Mutational analysis of a minibinder against a DUF4440 protein

The target is a DUF4440 domain-containing protein from Betaproteobacteria.

Target sequence: MPMNLDPDLTAAVRHLIDSGCHYRMEALAACYAPDLRIVMVSENGETLTFDYAQNLAFFQSLKDAGAAPLNTAVIFNHAEAHEGIGYVSATRRMDLGQGEKRIVFTLMLRHDGARWQVFREHAVITGAASLLSKGNP

Starting binder sequence: SREERLRQLKLFIQFRTDVFKRIVRRNIRNAVDEIVEGGLGRERAREVLEDLGRKIARAIRVLVRNIEKMVMDFL

All structures and binding effects described here come from computation, not experiment.

1. D18V is predicted to destabilize the complex relative to the starting design. Asp18, on the binder's first helix, lies against the target's loop residues Gly97 and Gln98 and hydrogen bonds to Gln98. A valine side chain cannot make that bond, which may explain the loss, although the mutant cannot be placed reliably on the target.

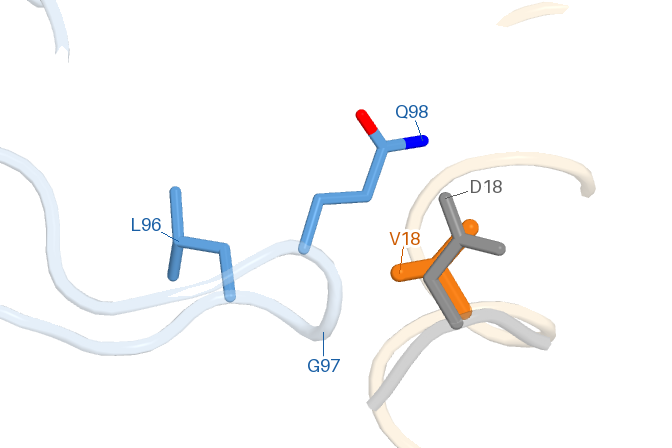
D18V beside target Leu96, Gly97 and Gln98, with the old side chain in gray, the new one in orange and target residues in blue. Only one of the repeated predictions is pictured each time, with dashes for its possible hydrogen bonds; only those that persist from model to model count as bonds in the text.

2. With D18Y and A59M together, predicted binding is reduced. Tyrosine replaces the carboxylate that bonds to target Gln98, while methionine enlarges a second-helix residue that only grazes target Ala65. No dependable bound structure emerges, and this mutant does not separate the two effects.

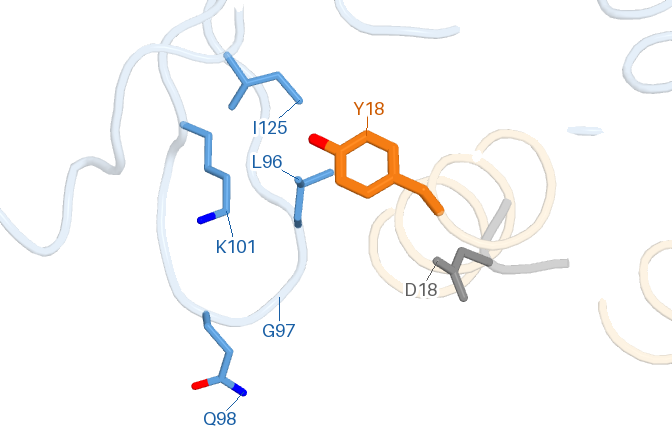
D18Y with target Leu96, Gly97, Gln98, Lys101 and Ile125.

3. F15V is predicted to be deleterious. Phe15, on the binder's first helix, fits against a hydrophobic patch formed by target Met40, Leu48, Phe50, Phe58 and Leu96. The mutant's position on the target is uncertain, but valine is probably too small to cover this surface.

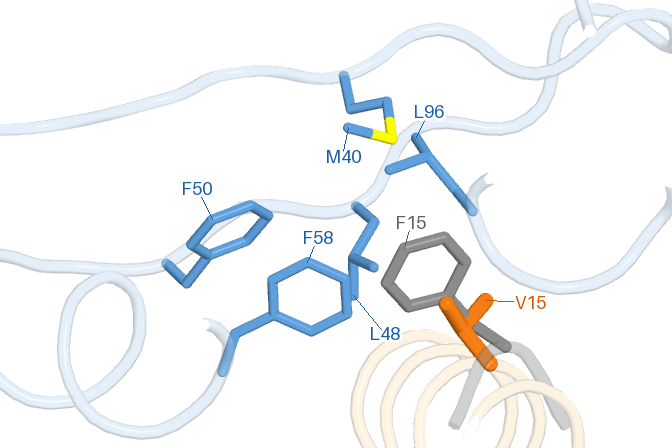
F15V among target Met40, Leu48, Phe50, Phe58 and Leu96.

4. The mutant carrying R26F and V62Q is expected to be a weaker binder. Arg26, on the binder's first helix, only brushes target Ala68 and Pro69, whereas Val62, on the second, rests against target Ser61 and Asp64. A longer, polar glutamine may fit poorly there, but without a reliable model or single mutants, neither mutation can be blamed.

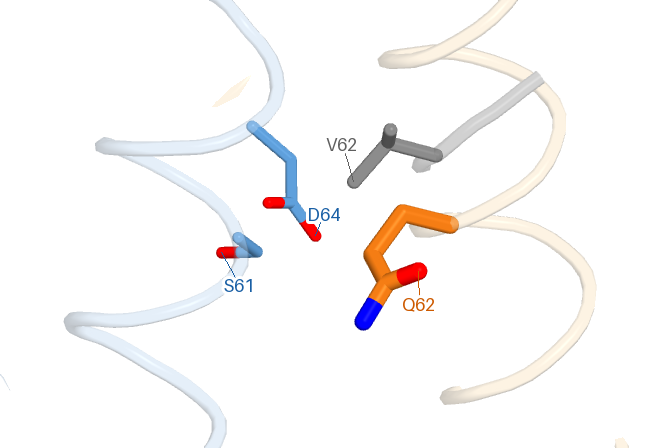
V62Q beside target Ser61 and Asp64.

5. R16K reduces predicted binding. Arg16, on the binder's first helix, lies against the ring of target Phe58. Lysine keeps the charge but lacks the flat guanidinium group, so shape may matter more than charge here. The mutant's own contacts cannot be assigned with confidence.

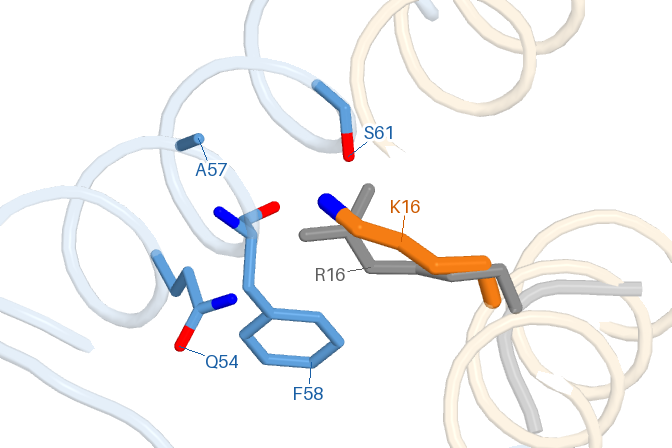
R16K with target Gln54, Ala57, Phe58 and Ser61.

6. L11V is predicted to destabilize the complex. Leu11, on the binder's first helix, touches Glu46 in a target strand. The shorter valine may not reach as far, and its branching suits a helix less well, though the model is too uncertain to confirm either idea. The starting design remains the running best.

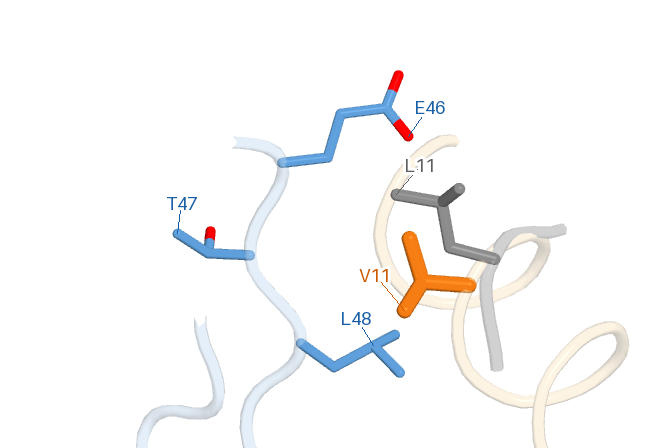
L11V, overlaid on the starting design's pose, with target Glu46, Thr47 and Leu48.

7. F12R is predicted to stabilize the complex greatly. Phe12, on the binder's first helix, makes nonpolar contact with target Leu48 and Phe50. Arginine gives up Phe50 but still lies along Leu48, and it adds a hydrogen bond to the backbone of target Thr49. This strand appears to suit a long side chain with a polar tip. The mutant becomes the running best.

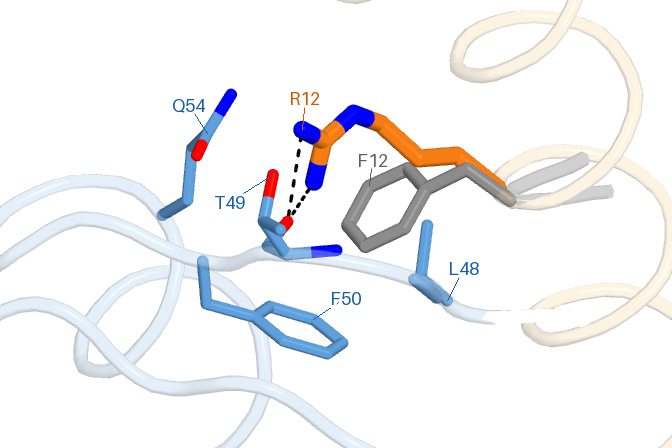
F12R with target Leu48, Thr49, Phe50 and Gln54.

8. Adding F15W and R22D leaves predicted binding about unchanged. Binder Trp15 covers the same hydrophobic patch as phenylalanine and gains a hydrogen bond to the backbone of target Leu96. Farther along the helix, Arg22 loses its salt bridge and backbone hydrogen bond with target Asp95, and Asp22 brings a like charge close instead. Binder Arg26 takes over the salt bridge. Gains and losses may cancel, but neither mutation is tested alone, and neither is kept.

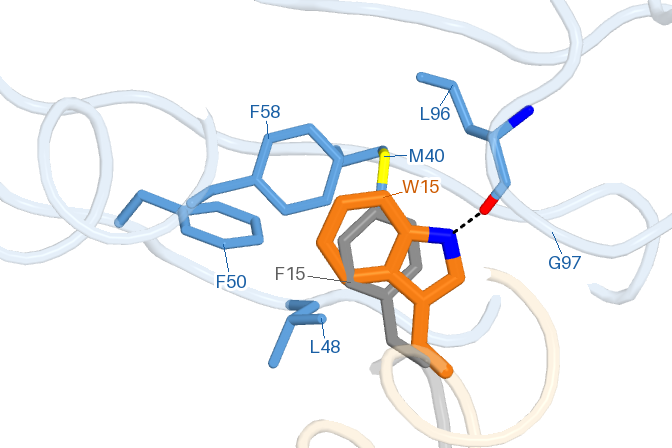
F15W among target Met40, Leu48, Phe50, Phe58, Leu96 and Gly97.

9. V62H is predicted to be strongly deleterious. In the running best, binder Val62 sits against Ser61, Asp64 and Ala65 at the end of a target helix. The mutant yields no trustworthy bound arrangement. Histidine, like the glutamine tried earlier, is larger and more polar than valine, suggesting that this site prefers a compact nonpolar group.

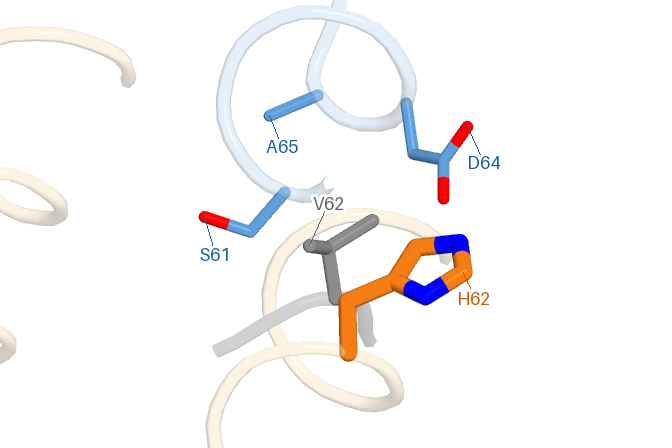
V62H beside target Ser61, Asp64 and Ala65.

10. The R12T mutant is expected to be a weaker binder. Thr12 hardly reaches target Leu48, and the hydrogen bond to the target's Thr49 backbone disappears. New contacts from binder Leu11 to target Glu46 and Leu48, and a backbone hydrogen bond between binder Val19 and target Leu96, do not compensate. Position 12 seems to need length as well as polarity.

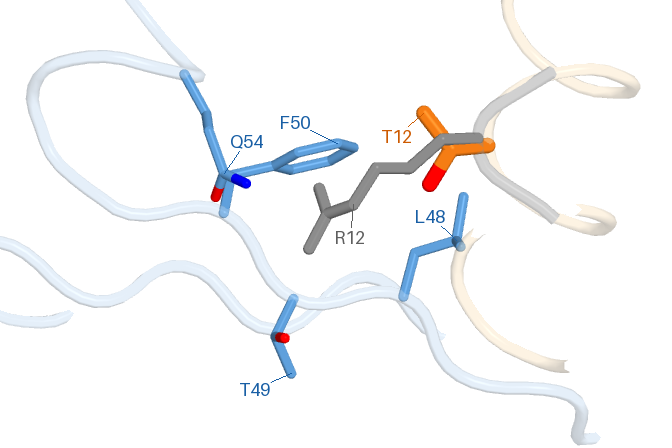
R12T with target Leu48, Thr49, Phe50 and Gln54.

11. With R22Y, predicted binding is reduced. The tyrosine leans on target Leu70 and Asp95, but it lacks arginine's salt bridge and backbone hydrogen bond with Asp95. Binder Gln8 also loses its bond to the backbone of target Thr49. The added packing is apparently a poor exchange for these polar interactions.

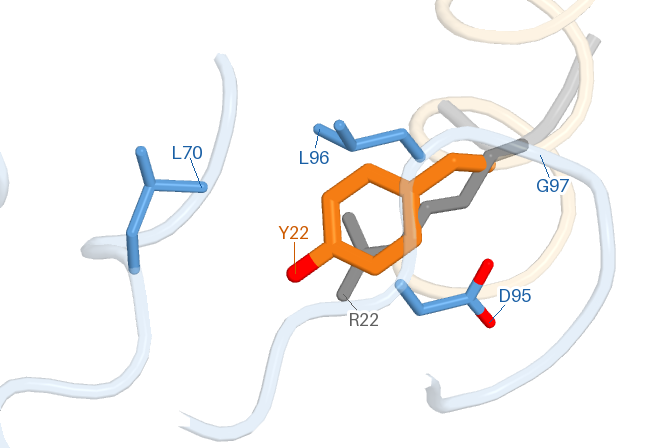
R22Y with target Leu70, Asp95, Leu96 and Gly97.

12. R7H and F20R together are predicted to destabilize the complex severely. Both lie on the binder's first helix, where Arg7 makes only glancing contact with target Thr47 and Phe20 rests on target Ser61 and Ala65. The phenylalanine has more contact to lose, but the mutant cannot be positioned reliably, and this pair alone does not show which mutation is responsible.

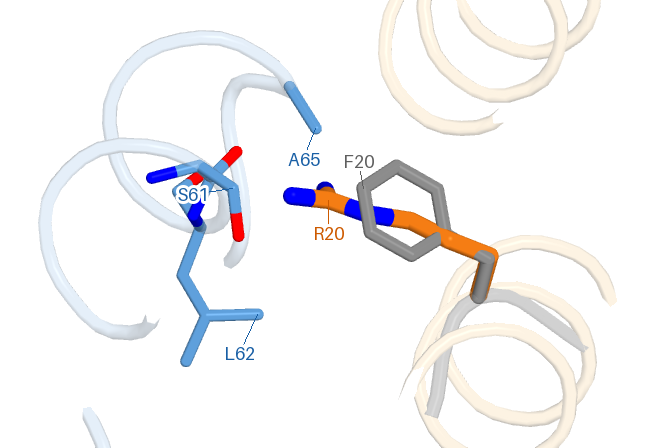
F20R, overlaid on the earlier design's pose, with target Ser61, Leu62 and Ala65.

13. F20R alone is predicted to be strongly deleterious. Binder Arg20 and Asn66 both gain hydrogen bonds to target Ser61, but the ring's packing against target Ser61 and Ala65 is gone. Nonpolar coverage of this helix is probably worth more than the new bonds. F20R could thus account for the preceding result, leaving the effect of R7H unknown.

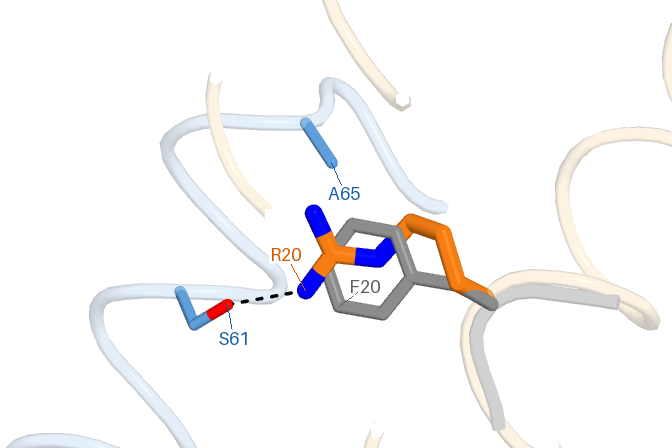
F20R beside target Ser61 and Ala65.

14. Combining R12N and R16K sharply reduces predicted binding. In the running best, Arg12 engages target Leu48 and Thr49, while Arg16 contacts target Phe58 and hydrogen bonds to target Ser61. Asparagine may be too short, as threonine seems to be, and R16K is unfavorable in the starting design. Both could contribute, but the mutant's contacts are uncertain.

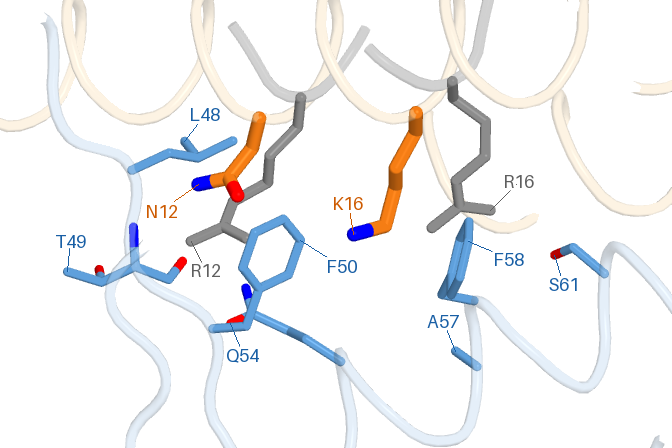
R12N and R16K with target Leu48, Thr49, Phe50, Gln54, Ala57, Phe58 and Ser61.

15. D18Y alone is predicted to be deleterious. Tyrosine lies against target Gly97 and Gln98 but loses the hydrogen bond to Gln98. Binder Val19 gains contact with target Leu62 and a backbone hydrogen bond with target Leu96, without offsetting the loss. As with D18V, the result suggests that aspartate's bond matters. The running best still carries only F12R.

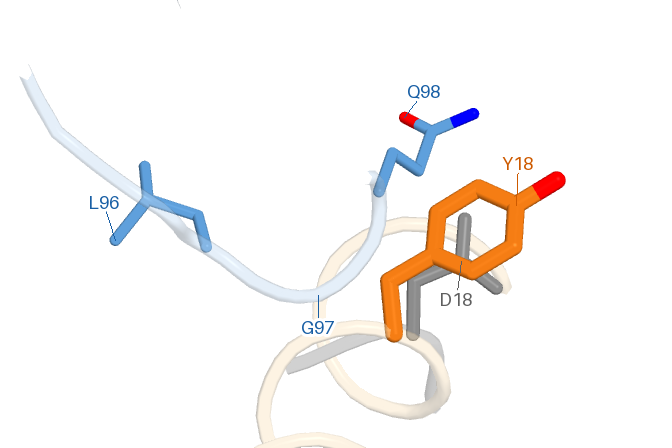
D18Y beside target Leu96, Gly97 and Gln98.

16. The mutant with I23L and A59I is expected to be a much stronger binder. Leu23, on the binder's first helix, meets target Ala67 just as isoleucine does, and Ile59, on the second, still only skims target Ala65. Elsewhere, binder Arg12 gains a hydrogen bond to target Thr49 and contact with target Gln54, while binder Arg22 loses its bond to the target's Asp95 backbone. These small shifts do not readily explain so large a gain. Both mutations enter the running best, their separate contributions unknown.

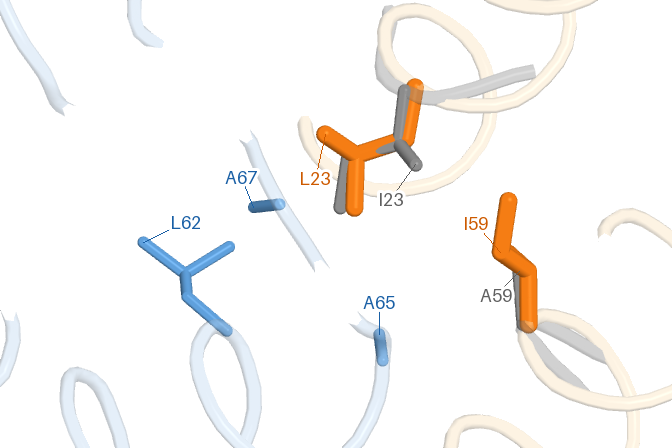
I23L and A59I with target Leu62, Ala65 and Ala67.

17. R16Y is predicted to be beneficial. Tyrosine preserves the contact with target Phe58 and adds a hydrogen bond to that residue's backbone. Binder Arg22 regains its bond to the target's Asp95 backbone, although binder Arg12 gives up its newly acquired contacts. A flat group able to donate a hydrogen bond may be what suits this site, which would also explain why lysine fares worse than arginine. The mutation is kept.

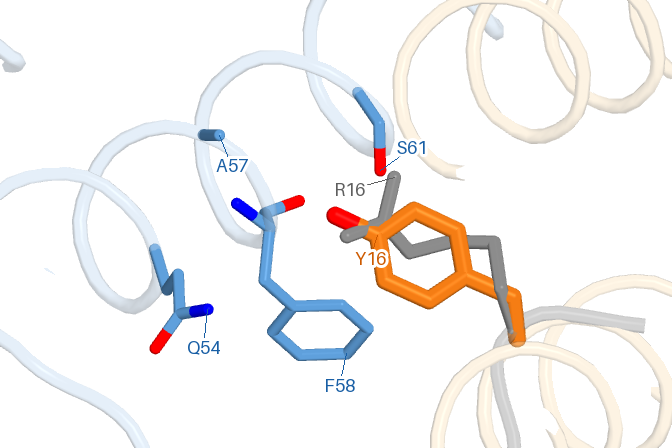
R16Y with target Gln54, Ala57, Phe58 and Ser61.

The best design overall carries F12R, R16Y, I23L and A59I. Its predicted binding is greatly improved over the start, and its interface is modelled with confidence.

Final binder sequence: SREERLRQLKLRIQFYTDVFKRLVRRNIRNAVDEIVEGGLGRERAREVLEDLGRKIARIIRVLVRNIEKMVMDFL

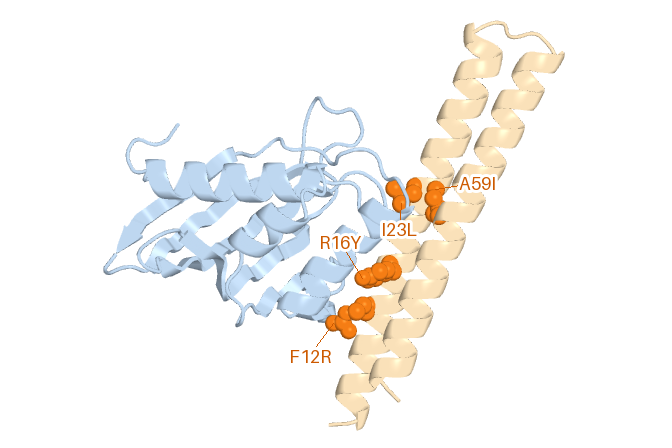
The final complex, with the target in pale blue, the binder in pale orange and the side chains that differ from the start as orange spheres.

Against this target, the predictions favor a first helix with a hydrophobic center and polar contacts on either side. Binder position 15 calls for a large aromatic ring over target Met40, Leu48, Phe50, Phe58 and Leu96, supported by binder Val19. Tyrosine is the best residue tried at position 16, against target Phe58, and phenylalanine is preferred at position 20, over target Ser61 and Ala65.

On one side, binder Arg12 reaches the backbone of target Thr49, while binder Arg7 and Gln8 bond to the same strand. On the other, binder Asp18 and Arg22 pair with target Gln98 and Asp95, respectively. The second helix does best with a compact valine at position 62, and binder Leu23 and Ile59 are favored as a pair. The predictions argue against shortening the side chains at binder positions 11, 12 and 15, placing lysine at 16, trading the polar bonds at 18 and 22 for packing alone, and introducing arginine at 20 or a larger polar residue at 62.